# Reading a nanobody interface on a DUF1905 protein

How can a binder grip a surface built mostly from β-strands, where greasy side chains, acidic groups and polar backbone lie close together? It has to cover the nonpolar parts while giving the polar ones suitable partners. That is the problem posed by this site on a DUF1905 domain-containing protein from the Terrabacteria group. All structures and outcomes here come from prediction, and real binding may differ.

Target sequence: MSIVFDSKLEIIESYYIIRIPSTSSEKLPSRGMVMIEGILNGVAFHTPVEPDGKGSHWFKLDENLIKDVEVSAGDTVSLSIEPVSDWYEPDMPEDFMIAIHEAGLIDRWKEITPKAKWDWLRFIRSTKNPSTHQRRIEVACSKLQKGDTRPCCFDRSRCTIMDVSKSGILLD

Starting nanobody: EVQLQASGGGLVQAGGSLRLSCAASRSISSLIILGWYRQAPGKQRELVASIRSDDIKDYPDSVKGRFAISRDNAENTVYLQMNSLKPEDTAVYYCNTRELGNREFWGQGTQVTVSS

The predicted pose of the binder on its target:
């Protein structure tokens, strides 16, 4: 079931981002993070879409995709997206993967679902404070040692990329 | 609709190499994933190599280190370089792609025969 919309390519804090119109966001299977596959101006990509803290979704485009489609900030782009149930693996921070390795958790990490791995990433990156970041890595390792597969007790409805959010709400 | 044309098969001695090509009827940059599968007589079709739109590649252990998938977006072509070929690599090789919406498209197969 393809969700088709146009959107304006924006820059927030050096990130190229796409806001999903609320009428399109309503068609997504969750108000939280959703993994999608998409076509942007004829070029295939995949990304998680994140809650924007306003009841809709947004996502970041990487620089290589933007170069391939030859668009500039302010341009209107055509998107066709679909949610996927088989989540792509996240690129985890190097410091987290070192901690996983040092805690003897590599086999455990391979066993949890990609969606669970994305939940751990959201848990870790929802702070800009370095000491809180490190503490969250330690909490994640402790919970994984105990047999938990995903974090609990964080607000899935808010933007977790603090470079583009204020109080969990995507910047204007 | 995507049409795929696989070519490059043939007879080769064990230890030899072949390069398969798969030409697509439209821009491969619009395709979610491209891959090569093979099917030997009496066996199920199996994945041999895949390449995602972000260039992440995947191989089963049986060919890892010997086979390499690549693509050329300008030529709308996907390649499979097969090195250190073994008789058990003998099969019909198919290229395949999936576009948005889980629609799959398959090329006609090309025969690879590895003699001892």
């Amino acid at each position: 079931m393809s969700i088709v919309f146009d959107s304006k390519l924006e820059i927030i804090e050096s990130y190229y981002i796409i806001r999903i119109p609320s009428t399109s966001s309503e068609k997504l299977p969750s108000r939280g993070m959703v993994m999608i596959e998409g076509i942007l101006n004829g070029v295939a990509f995949h990304t998680p879409v994140e809650p924007d803290g306003k009841g809709s979704h947004w996502f970041k485009l990487d620089e290589n995709l933007i170069k391939d489609v030859e668009v500039s900030a302010g341009d209107t782009v055509s998107l066709s997206i679909e949610p996927v149930s088989d989540w792509y693996e996240p690129d985890m921070p190097e410091d987290f993967m070192i901690a996983i390795h040092e805690a003897g958790l590599i086999d455990r990490w391979k066993e949890i679902t990609p969606k669970a791995k994305w939940d751990w990433l959201r848990f870790i990156r929802s702070t800009k404070n370095p000491s809180t970041h490190q503490r969250r890595i330690e909490v994640a390792c402790s919970k994984l040692q105990k047999g938990d597969t995903r974090p609990c007790c964080f607000d899935r409805s808010r933007c977790t990329i603090m470079d583009v959010s204020k109080s969990g709400i995507l910047l204007d | 609709e995507v049409q795929l044309q696989a070519s490059g098969g043939g007879l080769v001695q064990a230890g030899g190499s072949l390069r398969l090509s798969c030409a697509a009827s439209r821009s491969i940059s619009s395709l979610i994933i491209l891959g090569w599968y093979r099917q030997a007589p009496g066996k199920q079709r199996e994945l041999v190599a895949s390449i995602r739109s972000d260039d992440i590649k995947d191989y089963p252990d049986s060919v890892k280190g010997r086979f390499a998938i690549s693509r050329d977006n300008a030529e709308n072509t996907v390649y499979l370089q097969m090195n250190s070929l073994k008789p058990e690599d003998t099969a019909v090789y198919y290229c395949n792609t999936r576009e948005l919406g889980n629609r799959e498209f398959w090329g006609q197969g090309t025969q690879v025969t590895v003699s001892s």

Numbering runs sequentially along each chain and follows no antibody scheme. At the start, the nanobody's CDR1 loop forms a backbone-to-backbone hydrogen bond from Ser29 to target Ala44, and its Ile32 rests against target Glu37. In CDR2, Arg52, Ser53 and Asp54 cover target Ala44, His46 and Tyr88. In CDR3, Arg98 forms a salt bridge with target Glu37, while Leu100 lies across target Glu37, Gly38, Ile39, Ser80 and Glu82.

Each step is compared with the baseline, the best design up to that point. Substitutions are always in the nanobody.

## Step 1: S30R and R52I

Q: What happens when CDR1 gains an arginine at position 30 and CDR2 trades Arg52 for isoleucine?

A: The pair is predicted to destabilize the complex greatly and is discarded. Ser30 only grazes target Ile39, Gly42 and Ala44, whereas Arg52 hydrogen-bonds to target His46 and leans on Tyr88. The variant has no reliable placement on the target. Isoleucine lacks arginine's reach and hydrogen-bond donors, and a long side chain at 30 may crowd the surface, but the two effects cannot be separated.

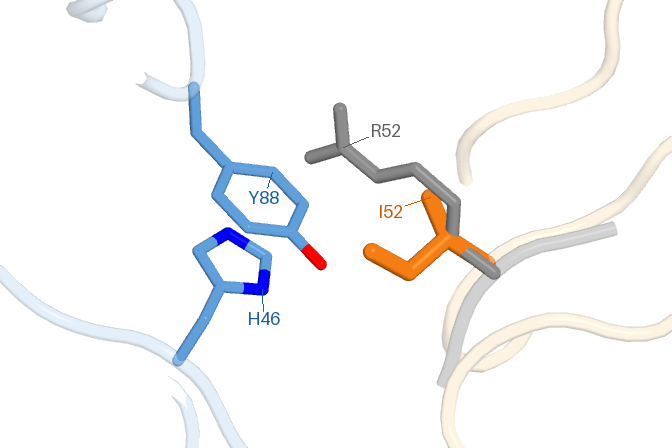
R52I is overlaid on the baseline pose near target His46 and Tyr88, with the old side chain gray, the new one orange and target residues blue. Dashes in these pictures mark polar contacts in a single prediction; some don't hold up in repeat predictions, and the text doesn't count them.

## Step 2: I32L and L100Y

Q: How does the design fare with leucine at 32 in CDR1 and tyrosine at 100 in CDR3?

A: Predicted affinity falls sharply, so the baseline stands. Ile32 touches target Glu37, and Leu100 spreads over the strand from Glu37 to Ile39 and the neighboring Ser80 and Glu82. With both changed, no trustworthy complex emerges. A rigid aromatic ring may fit poorly where leucine nestles, although this step alone cannot assign blame.

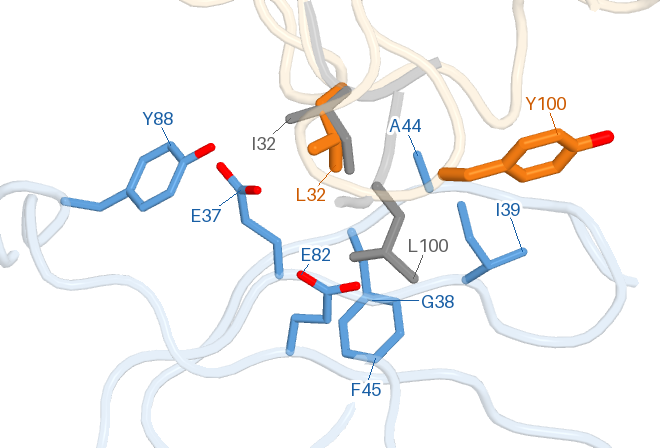
L100Y and I32L are overlaid on the baseline pose beside target Glu37, Gly38, Ile39, Ala44 and Glu82.

## Step 3: S53T

Q: What does one extra methyl group do at position 53 in CDR2?

A: S53T is predicted to bind worse and is not kept. Serine and threonine both sit against target Ala44, so the contacts do not explain the loss. Threonine's branch may be awkward so close to the strand.

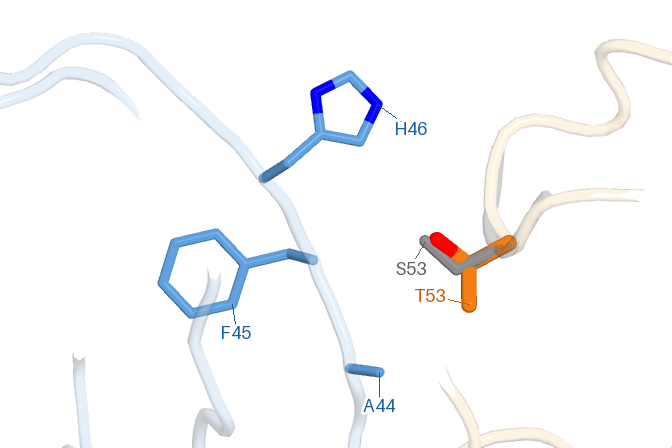
S53T is shown with target Ala44, Phe45 and His46.

## Step 4: I33E

Q: What follows from replacing hydrophobic Ile33 in CDR1 with glutamate?

A: This is a predicted gain, and I33E enters the baseline. Neither residue makes a lasting contact with the target, so the interface offers no direct explanation. An effect on loop shape or on neighboring nanobody side chains is possible.

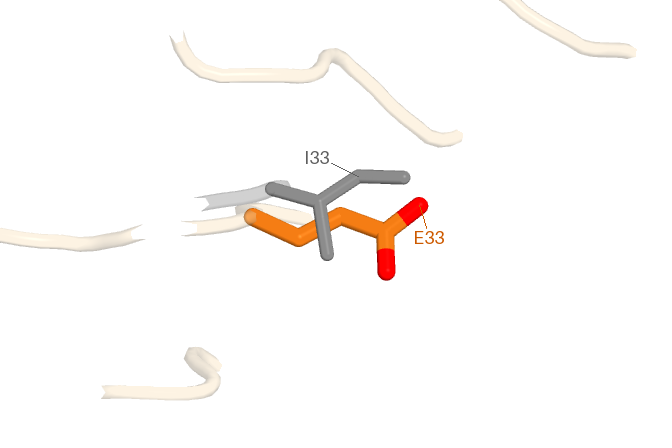
I33E is shown with no target residue close enough to draw.

## Step 5: D54T and G101H

Q: How do threonine at 54 in CDR2 and histidine at 101 in CDR3 work together?

A: The variant is far inferior by the score and is dropped. In the baseline, Asp54 rests against target His46 and hydrogen-bonds to it, while Gly101 brushes target Glu82. After the change, the nanobody cannot be placed with confidence. Removing the carboxylate could matter, as could adding a ring where the loop has no side chain.

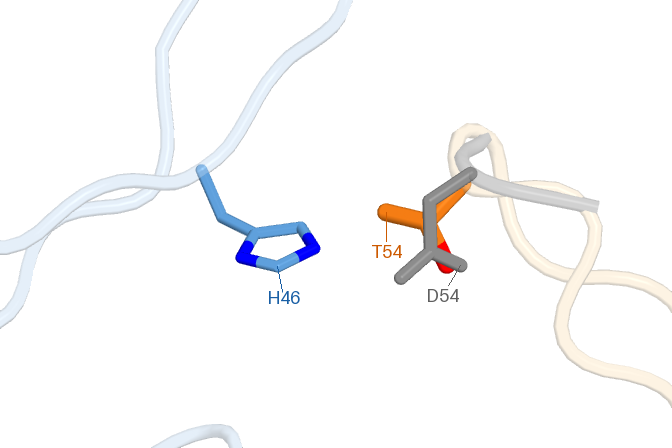
D54T is overlaid on the baseline pose next to target His46.

## Step 6: I32L

Q: What does leucine at position 32 do as a single substitution?

A: I32L is predicted to stabilize the complex and joins I33E in the baseline. Leucine keeps isoleucine's contact with target Glu37 and also reaches Ala44. The two are isomers, so the benefit probably comes from shape: leucine branches farther from the backbone and can span neighboring strands. This points to L100Y as the trouble in step 2, though that design also lacked Glu33.

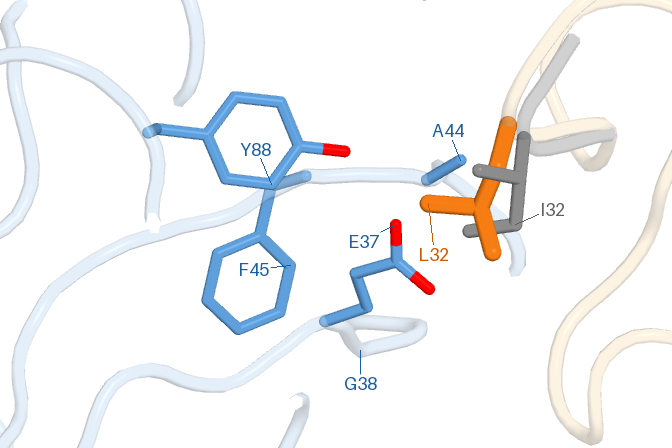
I32L is shown among target Glu37, Gly38, Ala44, Phe45 and Tyr88.

## Step 7: R52G

Q: What happens when the side chain at position 52 in CDR2 is removed?

A: The result is a large predicted loss, and Arg52 stays. In this baseline the arginine lies against target Tyr88, without its earlier hydrogen bond to His46. With glycine, no dependable binding arrangement is found. Arginine's long chain and flat, charged tip suit an aromatic neighbor, and glycine may also loosen the loop.

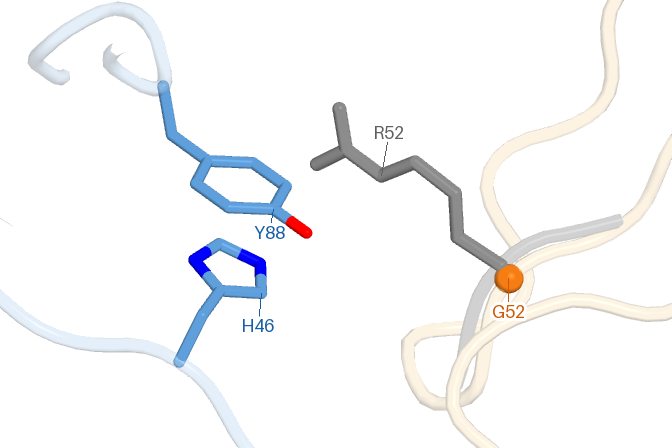
R52G is overlaid on the baseline pose near target His46 and Tyr88.

## Step 8: S29Y and R52S

Q: What is the effect of tyrosine at 29 in CDR1 combined with serine at 52 in CDR2?

A: This variant is predicted to bind much worse and is set aside. Ser29 supplies the backbone hydrogen bond to target Ala44, and Arg52 covers Tyr88. The new design's position on the target is uncertain. Tyrosine could in principle keep a backbone bond, so step 7 makes the missing arginine the likelier cause.

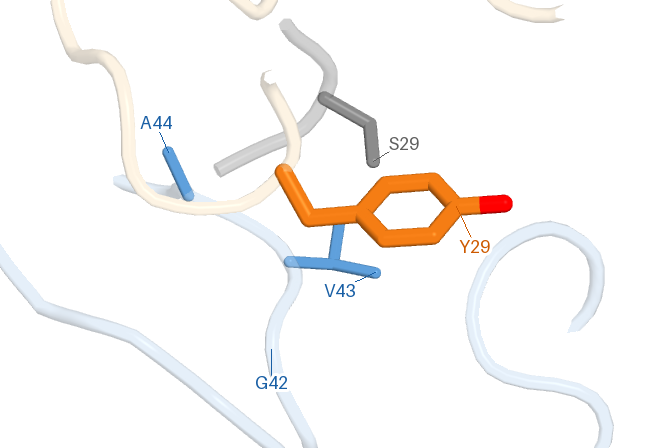
S29Y is overlaid on the baseline pose beside target Gly42, Val43 and Ala44.

## Step 9: S30V

Q: How does the complex respond when Ser30 in CDR1 becomes valine?

A: Predicted affinity drops steeply, and the serine is retained. Its light contacts with target Ile39, Gly42 and Ala44 give way to valine pressing on Gly42, and the nanobody shifts on the target. There may be room here only for a small residue, which would also fit the result with arginine in step 1.

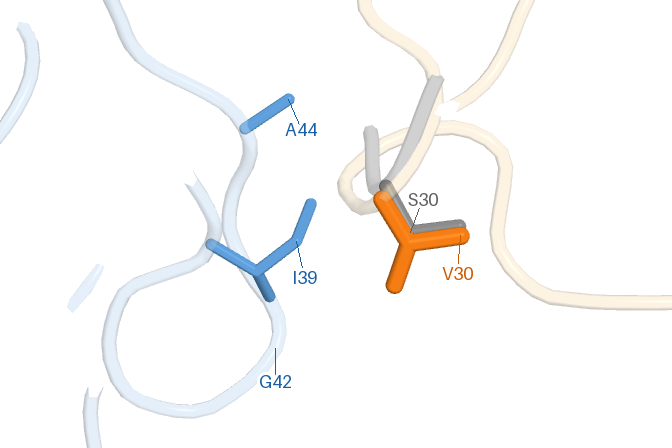
S30V is shown with target Ile39, Gly42 and Ala44.

## Step 10: S29R and L31F

Q: What comes of placing arginine at 29 and phenylalanine at 31, both in CDR1?

A: The pair is superior by the score, and both substitutions enter the baseline. Arg29 preserves the backbone bond to target Ala44, adds contact with Val43 and Asp68, and forms a salt bridge with Asp68, a helix residue. Phe31, like the leucine before it, only skims Ala44. The new contacts suggest that position 29 contributes, but neither substitution is tested alone.

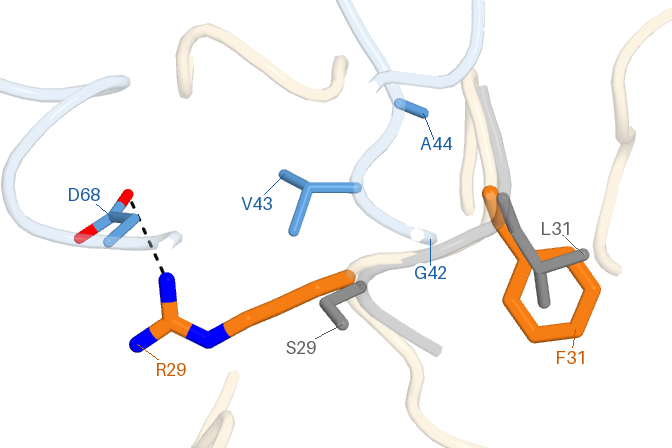
S29R and L31F are shown with target Gly42, Val43, Ala44 and Asp68.

## Step 11: D54G

Q: What happens when Asp54 in CDR2 is reduced to glycine?

A: Predicted affinity is about the same, and the baseline keeps Asp54. Glycine loses the hydrogen bond to target His46 and hardly reaches that residue. However, nanobody Ser53 trades its contact with target Ala44 for Phe45 and forms hydrogen bonds to His46, one involving backbone. This may compensate. The aspartate thus looks dispensable, so step 5 more likely reflects G101H or threonine's particular shape.

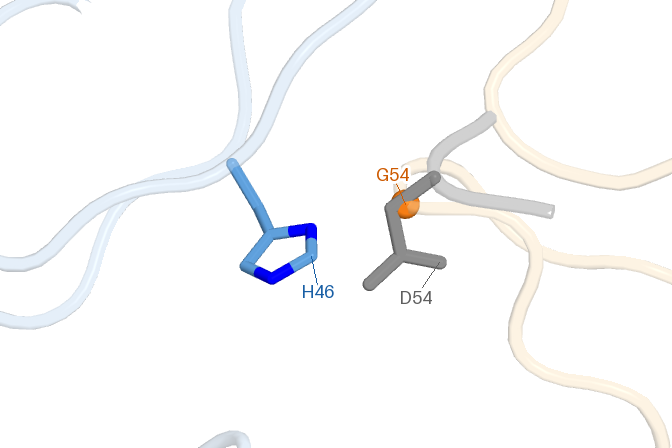
D54G is shown beside target His46.

## Step 12: R29Y

Q: How does tyrosine compare with arginine at position 29 in CDR1?

A: The two are roughly level by the score, and Arg29 remains. Tyrosine gives up the salt bridge but still lies against target Val43 and Asp68 and keeps the backbone bond to Ala44. Covering this patch may therefore matter more than pairing charges. The result also strengthens the case against R52S in step 8.

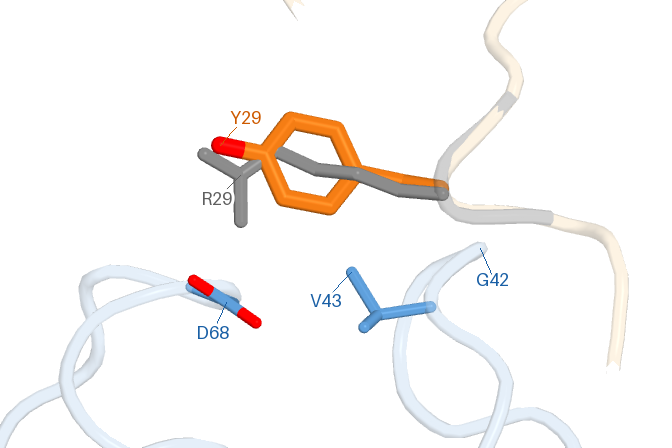
R29Y is shown with target Gly42, Val43 and Asp68.

## Step 13: L32Q

Q: What does a polar residue of similar size do in place of Leu32 in CDR1?

A: L32Q is predicted to destabilize the complex severely and is rejected. By now Leu32 touches target Phe45 as well as Glu37 and Ala44, whereas the glutamine variant yields no credible docking. An amide is costly to bury without hydrogen-bond partners, and this largely nonpolar spot may not supply them.

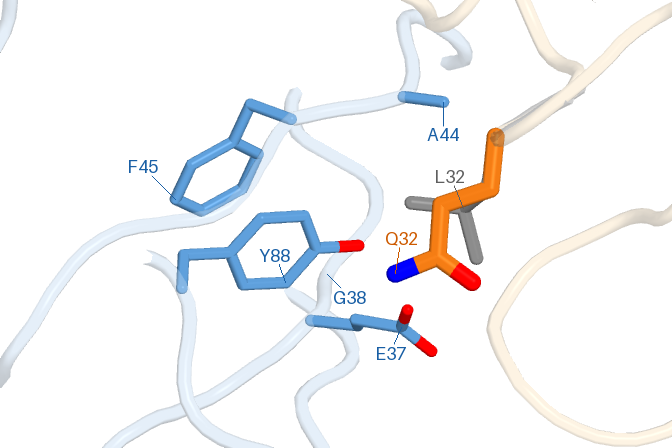
L32Q is overlaid on the baseline pose among target Glu37, Gly38, Ala44, Phe45 and Tyr88.

## Step 14: L32Y

Q: And what does an aromatic ring do at the same position?

A: L32Y brings a large predicted loss, so leucine stays. Tyrosine contacts target Glu37, Ile39 and Ala44 and hydrogen-bonds to the backbone of Gly38, but no longer touches Phe45. The nanobody also moves: its Ser53 leaves target Ala44, and its Leu100 leaves Gly38 and Ile39. The ring seems too bulky, gaining local contacts at the expense of the other loops.

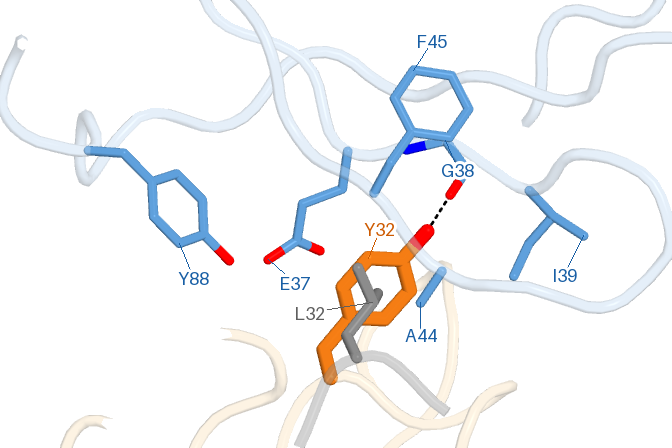
L32Y is shown among target Glu37, Gly38, Ile39, Ala44, Phe45 and Tyr88.

## Step 15: R29W

Q: How does tryptophan fare at position 29 in CDR1?

A: It is predicted to bind far worse, leaving the baseline unchanged. Arginine engages target Val43, Ala44 and Asp68, while the tryptophan variant has no convincing bound position. Since tyrosine is tolerated, the lost charge is an unlikely explanation. The broader double ring may simply not fit.

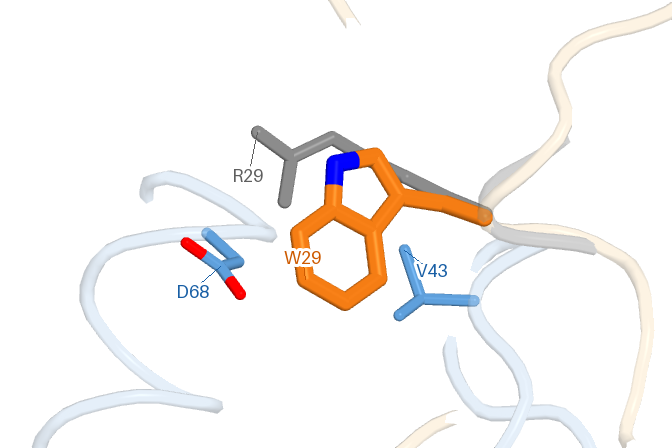
R29W is overlaid on the baseline pose near target Val43 and Asp68.

## Step 16: R29K and F31W

Q: What results from lysine at 29 together with tryptophan at 31 in CDR1?

A: Predicted affinity falls, and neither substitution is adopted. Lysine keeps the contact with target Val43 and the backbone bond to Ala44, but replaces arginine's salt bridge and close fit against Asp68 with a hydrogen bond to that residue's backbone. Trp31, like Phe31, only grazes Ala44. Poorer coverage of Asp68 or extra bulk at 31 could be responsible.

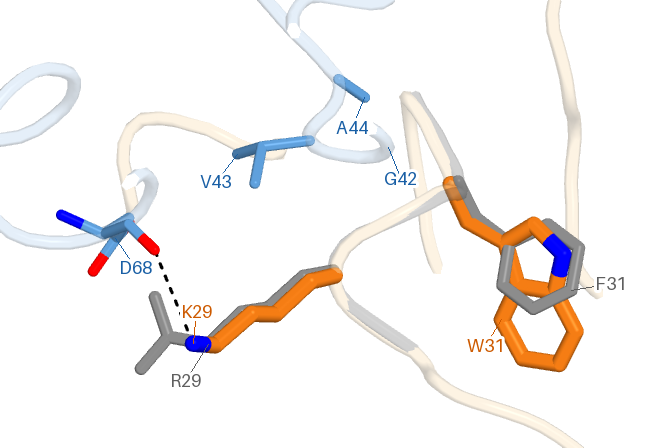
R29K and F31W are shown with target Gly42, Val43, Ala44 and Asp68.

## The resulting design

The best design overall comes from step 10 and carries S29R, L31F, I32L and I33E. It is predicted to bind far better than the starting nanobody, and its interface is modelled with confidence.

Final nanobody: EVQLQASGGGLVQAGGSLRLSCAASRSIRSFLELGWYRQAPGKQRELVASIRSDDIKDYPDSVKGRFAISRDNAENTVYLQMNSLKPEDTAVYYCNTRELGNREFWGQGTQVTVSS

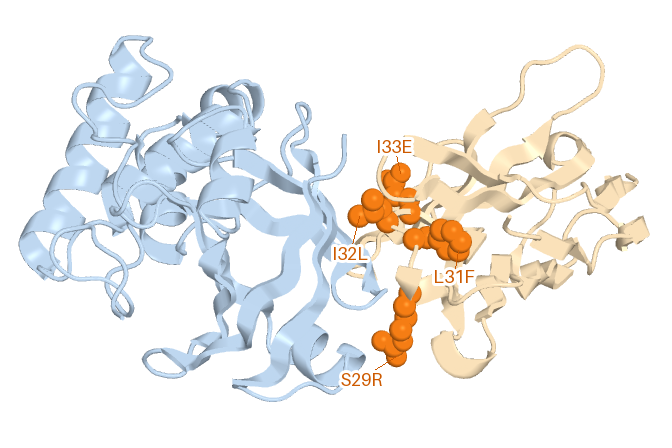
The whole final complex is shown with the target pale blue, the nanobody pale orange and the side chains that differ from the start as orange spheres.

## What this target wants

In CDR1, the predictions favor a backbone bond from position 29 to target Ala44, with arginine or tyrosine covering Val43 and Asp68. They favor leucine at 32, spanning target Glu37, Ala44 and Phase45's strand, and small Ser30 beside it. Glu33 helps without touching the target, while Phe31's own contribution is unresolved.

In CDR2, they favor Arg52 against target Tyr88 and serine at 53, with either aspartate or glycine at 54 near target His46. In CDR3, the best design keeps Arg98 paired with target Glu37, Leu100 lying across the strands and a backbone hydrogen bond from Gly101 to target Glu82. Arg98 is never varied, and the other two change only in pairs, so their preferences are less certain.

The predictions argue against shortening Arg52, adding a branch at 30 or 53, placing glutamine or tyrosine at 32, using tryptophan at 29 and, more tentatively, putting rings at 100 or 101. Across this site they favor side chains that fit closely while letting all three loops stay seated.